Student: The target is a lipocalin-like domain-containing protein from Spirosomataceae.

Target sequence: MKYLSLLLFAALLLTNCQREAVTQDPNVLEGAYQTNAFLDPLCIAITDVNQLPRLDILKNSDGSYRLVRTTFIPQTATTTLENISAVAVSGGFSLRYQNQQIGTYEDGKWFNGKKEVSSKVLKVSHTDTQGTFFYYAGVKK

Starting minibinder: DELEREFFRVIKRVDPVELQKALSAVGKNPELLKLHVEASRKFRNREYASAKEYKDALTEIFAKAGPYADVFRNAQ

Predicted structure:
């Protein structure tokens, strides 16, 4: 029991570590994204780097994507955009919802906290019919 | 909330890279960060009468942090 529980716990930790490492191909849309010193659109001060918004892009079995944004201020919350399609374009992807472009993942400029670098940059901006907005700007982790 | 929607119309036209530079410069300066935290508190508590007042408060802070006075004027 004791050693079996430790093995299960270690396997879960290893799976989590492997999962994080596997998603770093910059030419693939899926994966974990990060941002720097940037708030979702209200410019509220964030003094802890661990509270910067995060975004995960997951590919569904039917070939569609979902975008899962995690925010931490005022408290941890997730917001998901479903039924996103990706159209290949030169240098990246156009992200579409109901045939309307809501974002891109393409070559651009990014500020890494110290200097401008060239990178593939994710930008998403969408307002739903209820007035709730989904905004993210980031790069692959 | 109409104040937040009004401000979103401002921010969605802003170059994210220029905004990140300004925010990073503010965060590295303890005195300017205090001003930014206070502006954030006022915005959350609806103490600004308009999104323009909040934008102008941020612009003043950004201008003190470096060459960032025009972040909200350089809409893309």
């Amino acid at each position: 029991m004791k050693y079996l529980s430790l093995l299960l716990f270690a396997a879960l930790l290893l799976t989590n570590c492997q999962r994080e490492a596997v998603t770093q191909d910059p030419n693939v849309l899926e994966g974990a994204y990060q941002t720097n010193a940037f708030l979702d659109p209200l410019c509220i001060a964030i003094t802890d780097v661990n509270q910067l918004p995060r975004l995960d892009i997951l590919k569904n079995s039917d070939g569609s994507y979902r975008l899962v944004r995690t925010t931490f201020i005022p408290q941890t919350a997730t917001t998901t955009l479903e039924n996103i399609s990706a159209v290949a374009v030169s240098g990246g992807f156009s992200l579409r919802y109901q045939n309307q472009q809501i974002g891109t993942y393409e070559d651009g400029k990014w500020f890494n906290g110290k200097k401008e670098v060239s990178s593939k940059v994710l930008k998403v901006s969408h307002t739903d019919t209820q007035g709730t907005f989904f905004y993210y700007a980031g790069v692959k982790k | 909330d109409e104040l937040e929607r009004e401000f979103f119309r401002v921010i969605k036209r802003v170059d994210p890279v220029e905004l990140q530079k300004a925010l990073s410069a503010v965060g590295k300066n303890p005195e300017l960060l205090k001003l930014h935290v206070e502006a954030s508190r006022k915005f959350r508590n609806r103490e600004y009468a308009s999104a323009k007042e909040y934008k102008d408060a941020l612009t003043e802070i950004f201008a003190k942090a470096g060459p960032y006075a025009d972040v909200f004027r350089n809409a893309q």

Every structure and binding outcome discussed here is computed rather than measured.

How does the Ser24Ala/His36Gln variant bind compared with the starting design, our first reference?

Tutor: It is predicted to bind more weakly. Ala24 still meets target Phe111, and Gln36 keeps histidine's contact with target Ala45 and hydrogen bond to the Cys43 backbone. Binder Lys28 loses its bond to the target's Gly113 backbone, but neither swap is clearly responsible.

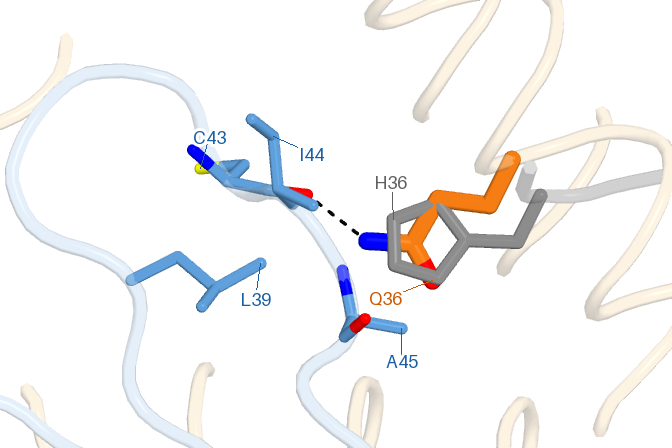
His36Gln beside target Cys43, Ile44 and Ala45, with the old side chain gray, the new one orange and target residues blue. Here and below, any dashes link polar atoms that lie close in one sampled model; the text goes by what most predictions agree on, which may be fewer bonds.

Student: With Leu23Arg/Lys28Leu/Val37Arg, is binding tightened or loosened?

Tutor: Greatly loosened, by the look of the prediction, which finds no reliable placement. Leu23 had rested against target Ala37, and leucine cannot replace Lys28's side-chain hydrogen bonding. The two added arginines may also be hard to accommodate.

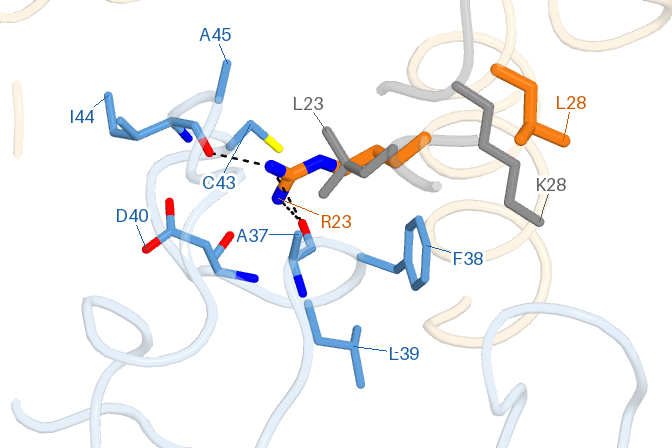
Leu23Arg/Lys28Leu near target Ala37, Phe38 and Cys43.

Student: Will the target be bound less tightly after His36Phe/Ser40Met?

Tutor: Yes, far less tightly in the prediction, and the pose is uncertain. His36 and Ser40, on binder helix 3, had hydrogen-bonded to the target backbone at Cys43 and Ala45. Neither new side chain can donate such a bond, a plausible cause.

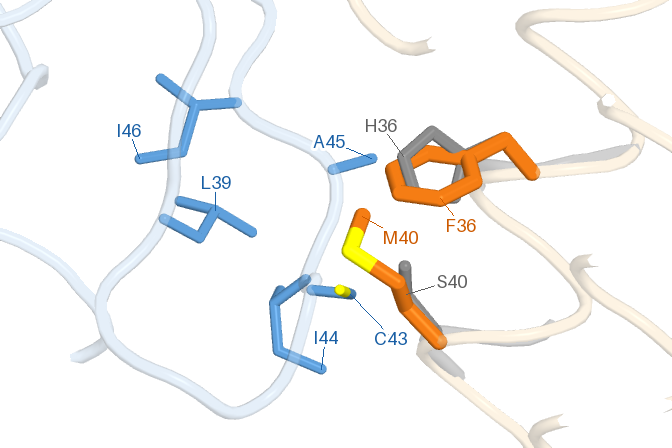
His36Phe/Ser40Met laid onto the earlier pose, beside target Cys43, Ile44 and Ala45.

Student: Does Lys12Pro/Pro16Val show enhanced affinity over the reference?

Tutor: Yes, predicted affinity is enhanced, and this becomes the reference. On helix 2, Val16 keeps proline's contact with target Ala137 and adds Trp110 and Lys123, suggesting that a branched hydrophobic group fills this surface better. Pro12 grazes target Ser125 and Tyr135, where lysine had no lasting contact. Binder Gln20 also gains hydrogen bonds to target Asn36 and the Phe111 backbone. The swaps' contributions cannot be separated.

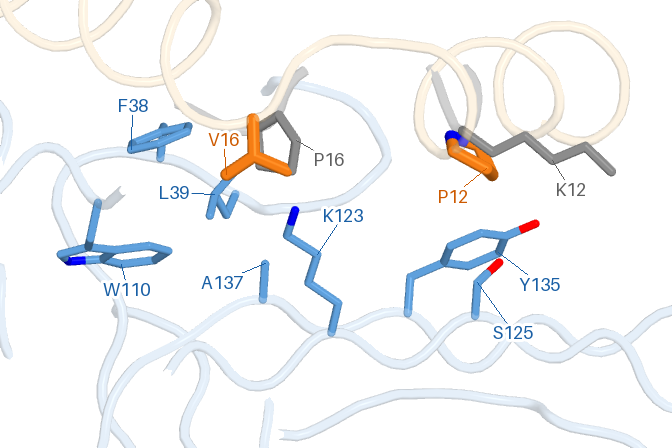
Lys12Pro/Pro16Val near target Trp110, Lys123, Ser125 and Ala137.

Student: Will Ile11Arg/Leu19Gln/Ser40Ala let the binder engage the target more strongly?

Tutor: No, much less strongly, as modelled. Arg11 only skims target Pro41, where isoleucine packed, and Gln19 keeps target Leu39 but loses Cys43. Ala40 lacks the hydroxyl that bonded to the target's Ala45 backbone. Both hydrophobic packing and hydrogen bonding seem to suffer.

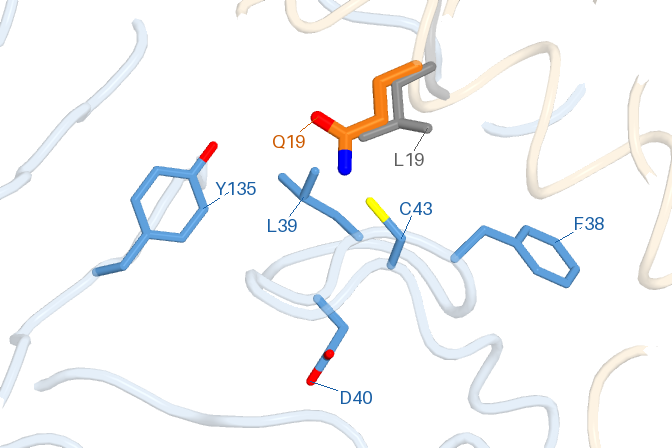
Leu19Gln near target Phe38, Leu39 and Cys43.

Student: How does Arg5Val/Phe8Trp/Lys21Asp compare with the reference?

Tutor: It is predicted to bind far more weakly, without a dependable pose. Lys21 had formed a salt bridge with target Glu116, which aspartate could repel. Tryptophan may also crowd Phe8's place against target Pro41, Leu42 and Phe133. Arg5 had no stable partner to lose.

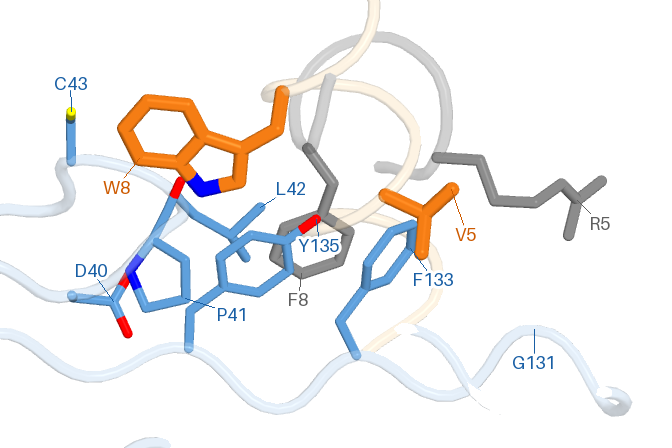
Arg5Val/Phe8Trp superimposed on the earlier pose, near target Pro41, Leu42 and Phe133.

Student: Does Phe8Leu/Leu23Phe/Ser40Ile tighten or loosen binding?

Tutor: It loosens predicted binding. Leu8 keeps phenylalanine's partners, and Phe23 settles against target Phe38 and Cys43, where leucine had little contact. However, binder Leu19 loses target Leu39 and Cys43, and Ile40 gives up the bond to target Ala45. Those losses may outweigh the added packing.

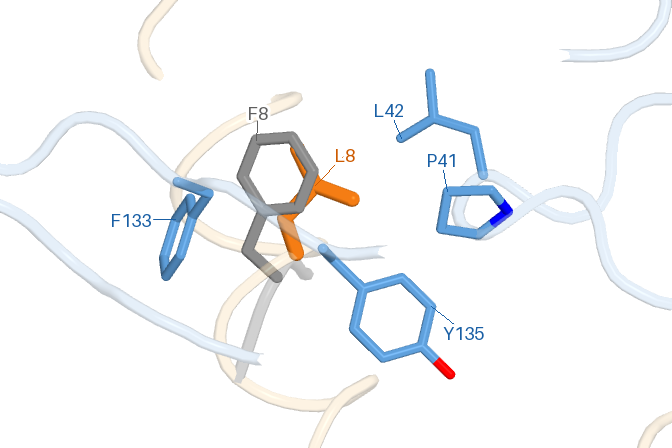
Phe8Leu beside target Pro41, Leu42 and Phe133.

Student: Is affinity enhanced in the Arg5Trp/Phe8Val variant?

Tutor: No, computed affinity is comparable, so the reference stays. Trp5 merely brushes target Thr127 and Gly131. Val8 still reaches target Pro41, Leu42 and Phe133, suggesting that this helix 1 position can manage without an aromatic ring.

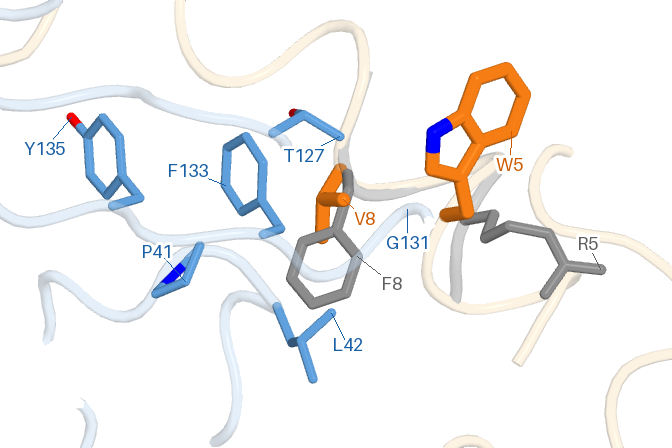
Arg5Trp/Phe8Val near target Pro41, Leu42, Gly131 and Phe133.

Student: Will Phe8Gly/Lys28Gln/Phe43His engage the target more strongly?

Tutor: No, far less strongly in the prediction. Having no side chain, Gly8 loses all of phenylalanine's packing, and it may destabilize its helix. Gln28 gains contacts with target Trp110 and Phe111, while binder residue 43 shifts from target Leu42 to Ile44. Glycine is a likely culprit, though not an isolated one.

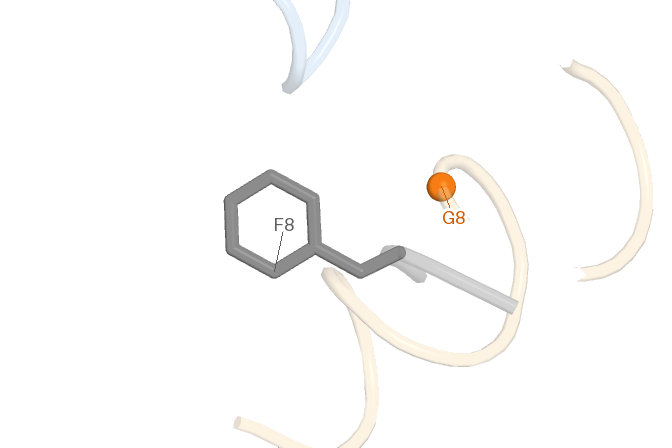
Phe8Gly, with the old binder laid onto the new pose.

Student: Describe how the Ile11Val/Gln20Tyr variant binds.

Tutor: Much more weakly than the reference, according to the prediction, with no trustworthy pose. Gln20 had hydrogen-bonded to target Asn36 and the Phe111 backbone, and a bulky tyrosine probably cannot reproduce that geometry. Valine also shortens the side chain that met target Pro41.

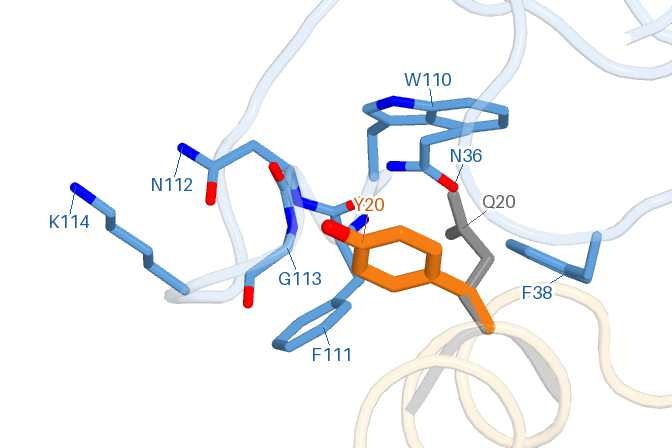
Gln20Tyr overlaid on the earlier pose, near target Asn36, Trp110 and Phe111.

Student: With Arg5Phe/Leu33Tyr, is binding tightened or loosened?

Tutor: Seemingly neither, as modelled, and the reference stands. Phe5 gains target Gly131, and Tyr33 adds target Ala45 to leucine's Thr47 contact. Meanwhile binder Glu4 and Phe72 lose target Leu42 and Cys43 respectively, perhaps cancelling the gains.

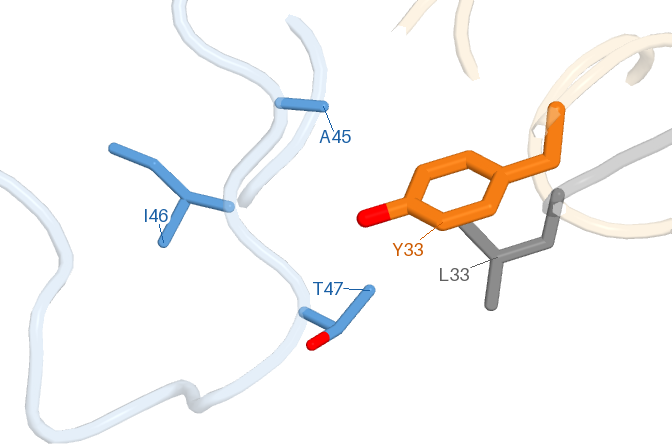
Leu33Tyr beside target Ala45, Ile46 and Thr47.

Student: Will the target be held less tightly after Val37Leu/Phe72Asn?

Tutor: Yes, a looser hold is expected. Leu37 sits against target Ala45, which valine only grazed, but Asn72 on helix 5 loses target Cys43, and binder Ile11 loses target Pro41. The previous variant shed that Cys43 contact without a net cost, so it is an incomplete explanation.

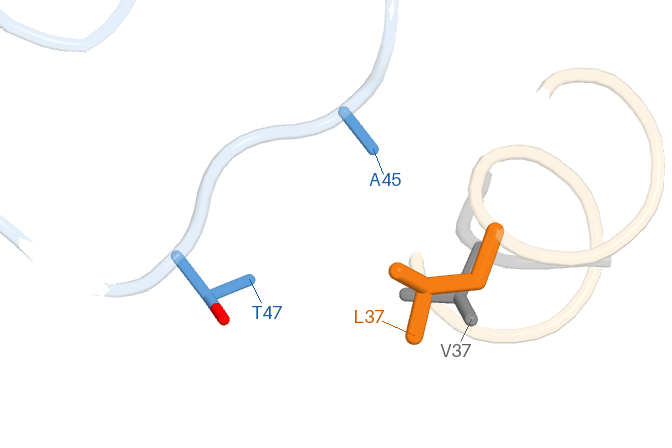
Val37Leu near target Ala45 and Thr47.

Student: Does Arg5Val/Gln20Val/Phe43Leu enhance affinity?

Tutor: No, predicted affinity is diminished. Val5 stays off the target, and Leu43 keeps phenylalanine's contact with target Leu42. Val20 still lies against target Trp110 and Phe111 but loses glutamine's hydrogen bonds, the likeliest cost.

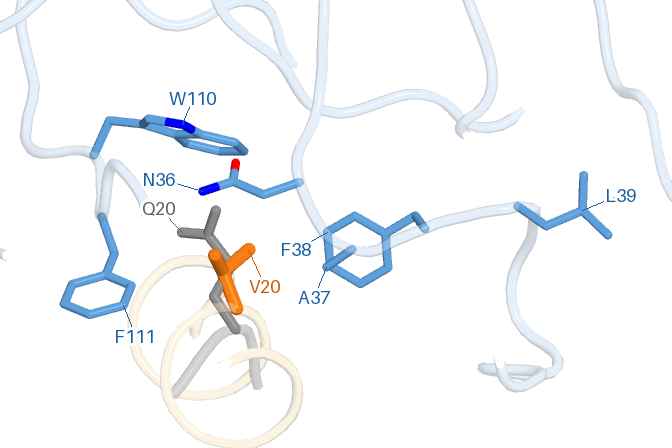
Gln20Val near target Asn36, Ala37, Trp110 and Phe111.

Student: Will Gln20Leu/Leu33Tyr strengthen engagement?

Tutor: No, modelled binding is far weaker. Tyr33 again meets target Ala45 and Thr47, as it did in a neutral variant, so suspicion falls on Leu20. It covers target Leu39, Trp110 and Phe111 without hydrogen bonds, while binder Phe8, Ile11 and Leu19 lose contacts. Hydrophobic bulk alone seems insufficient at position 20.

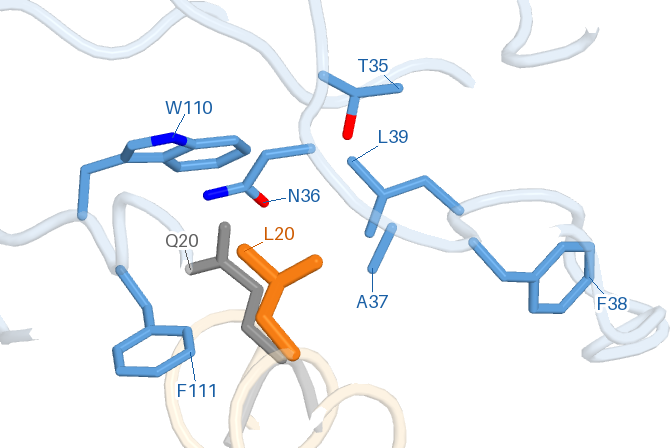
Gln20Leu near target Asn36, Leu39, Trp110 and Phe111.

Student: How does Arg44Phe/Tyr54Ser bind relative to the reference?

Tutor: More weakly, the prediction says. From helix 4, Tyr54 had leaned on target Leu42 and hydrogen-bonded to the Leu42 and Cys43 backbone. Serine also has a hydroxyl but is presumably too short to reach. Phe44 gains packing against target Leu42, apparently too little to compensate.

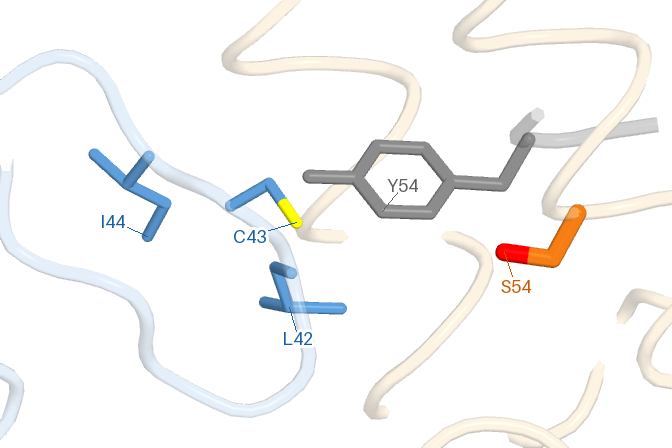
Tyr54Ser near target Leu42, Cys43 and Ile44.

Student: With His36Trp/Lys55Ile/Thr59Ser, is binding tightened or loosened?

Tutor: Tightened, going by the prediction, and this becomes the reference. Trp36 keeps the bond to the target's Cys43 backbone and extends histidine's packing from Ala45 to Phe38, Cys43 and Ile44. Tryptophan offers a broad ring together with an NH donor, whereas glutamine lacks the ring and phenylalanine the donor. Binder Gln20 loses its bond to target Asn36, so that bond seems dispensable. Ile55 and Ser59 make no steady contact, leaving Trp36 the probable contributor, although indirect effects remain possible.

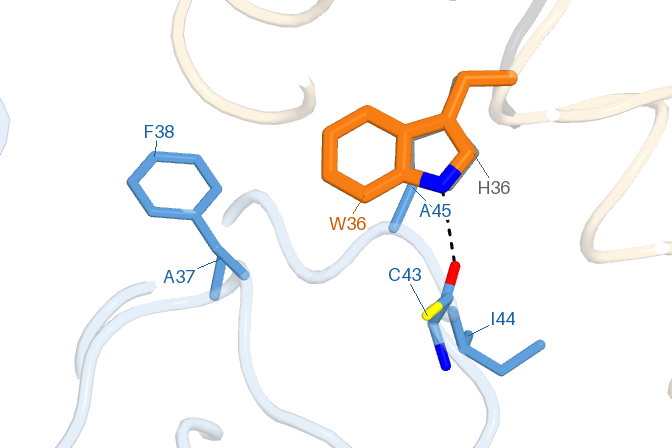
His36Trp beside target Phe38, Cys43, Ile44 and Ala45.

Student: Will the target be bound less tightly after Val17Phe/Gly27Lys/Ser40Ile?

Tutor: Yes, far less tightly, as computed. Phe17 adds target Phe111 to valine's contacts with Lys109, Trp110 and Glu116, and Lys27 gains a bond to the target's Ile46 backbone. But Ile40 forfeits the bond to target Ala45, and binder Glu4 and Phe7 lose packing. Every variant replacing Ser40 fares worse, which suggests its hydroxyl matters, though other swaps always accompany the change.

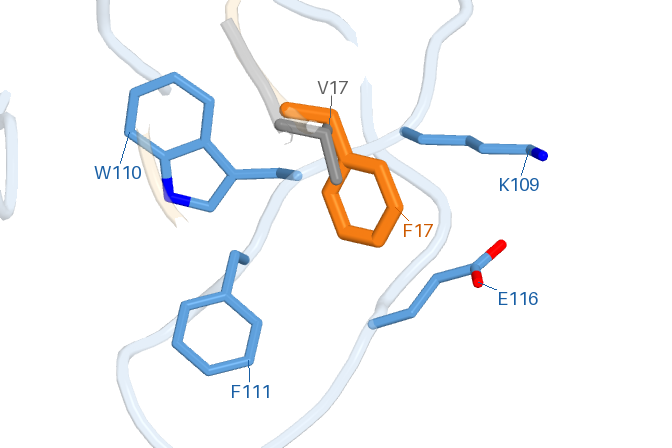
Val17Phe near target Lys109, Trp110, Phe111 and Glu116.

Student: Which design is best overall?

Tutor: The one carrying Lys12Pro/Pro16Val/His36Trp/Lys55Ile/Thr59Ser. It is predicted to bind far better than the start, with a confidently modelled interface.

Final sequence: DELEREFFRVIPRVDVVELQKALSAVGKNPELLKLWVEASRKFRNREYASAKEYIDALSEIFAKAGPYADVFRNAQ

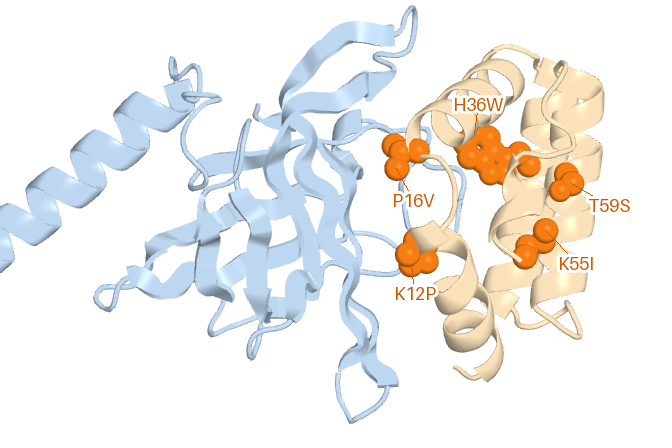
The final complex, with the target pale blue, the binder pale orange and side chains that differ from the start as orange spheres.

Student: What does this target want from a binder?

Tutor: The predictions favor hydrophobic packing combined with hydrogen bonds to exposed backbone. Along the target loop from Phe38 to Ala45, that means a large aromatic donor at binder position 36, a small hydroxyl at 40 and tyrosine's long reach at 54. Binder Phe7, Phe8, Leu19 and Phe43 supply the surrounding nonpolar surface, and valine also appears tolerable at 8.

On the target's strands, they favor binder Pro12 against Ser125 and Phe133, together with Val16 against Trp110 and Ala137. Binder Gln20 both packs and hydrogen-bonds at target Phe111, and binder Lys21 offers a positive charge to target Glu116.

They disfavor variants that replace those hydrogen-bonding side chains with purely hydrophobic ones, strip position 8 to glycine, make 11 and 19 polar, or reverse the charge at 21. Since the swaps come in groups, each of these preferences remains an inference.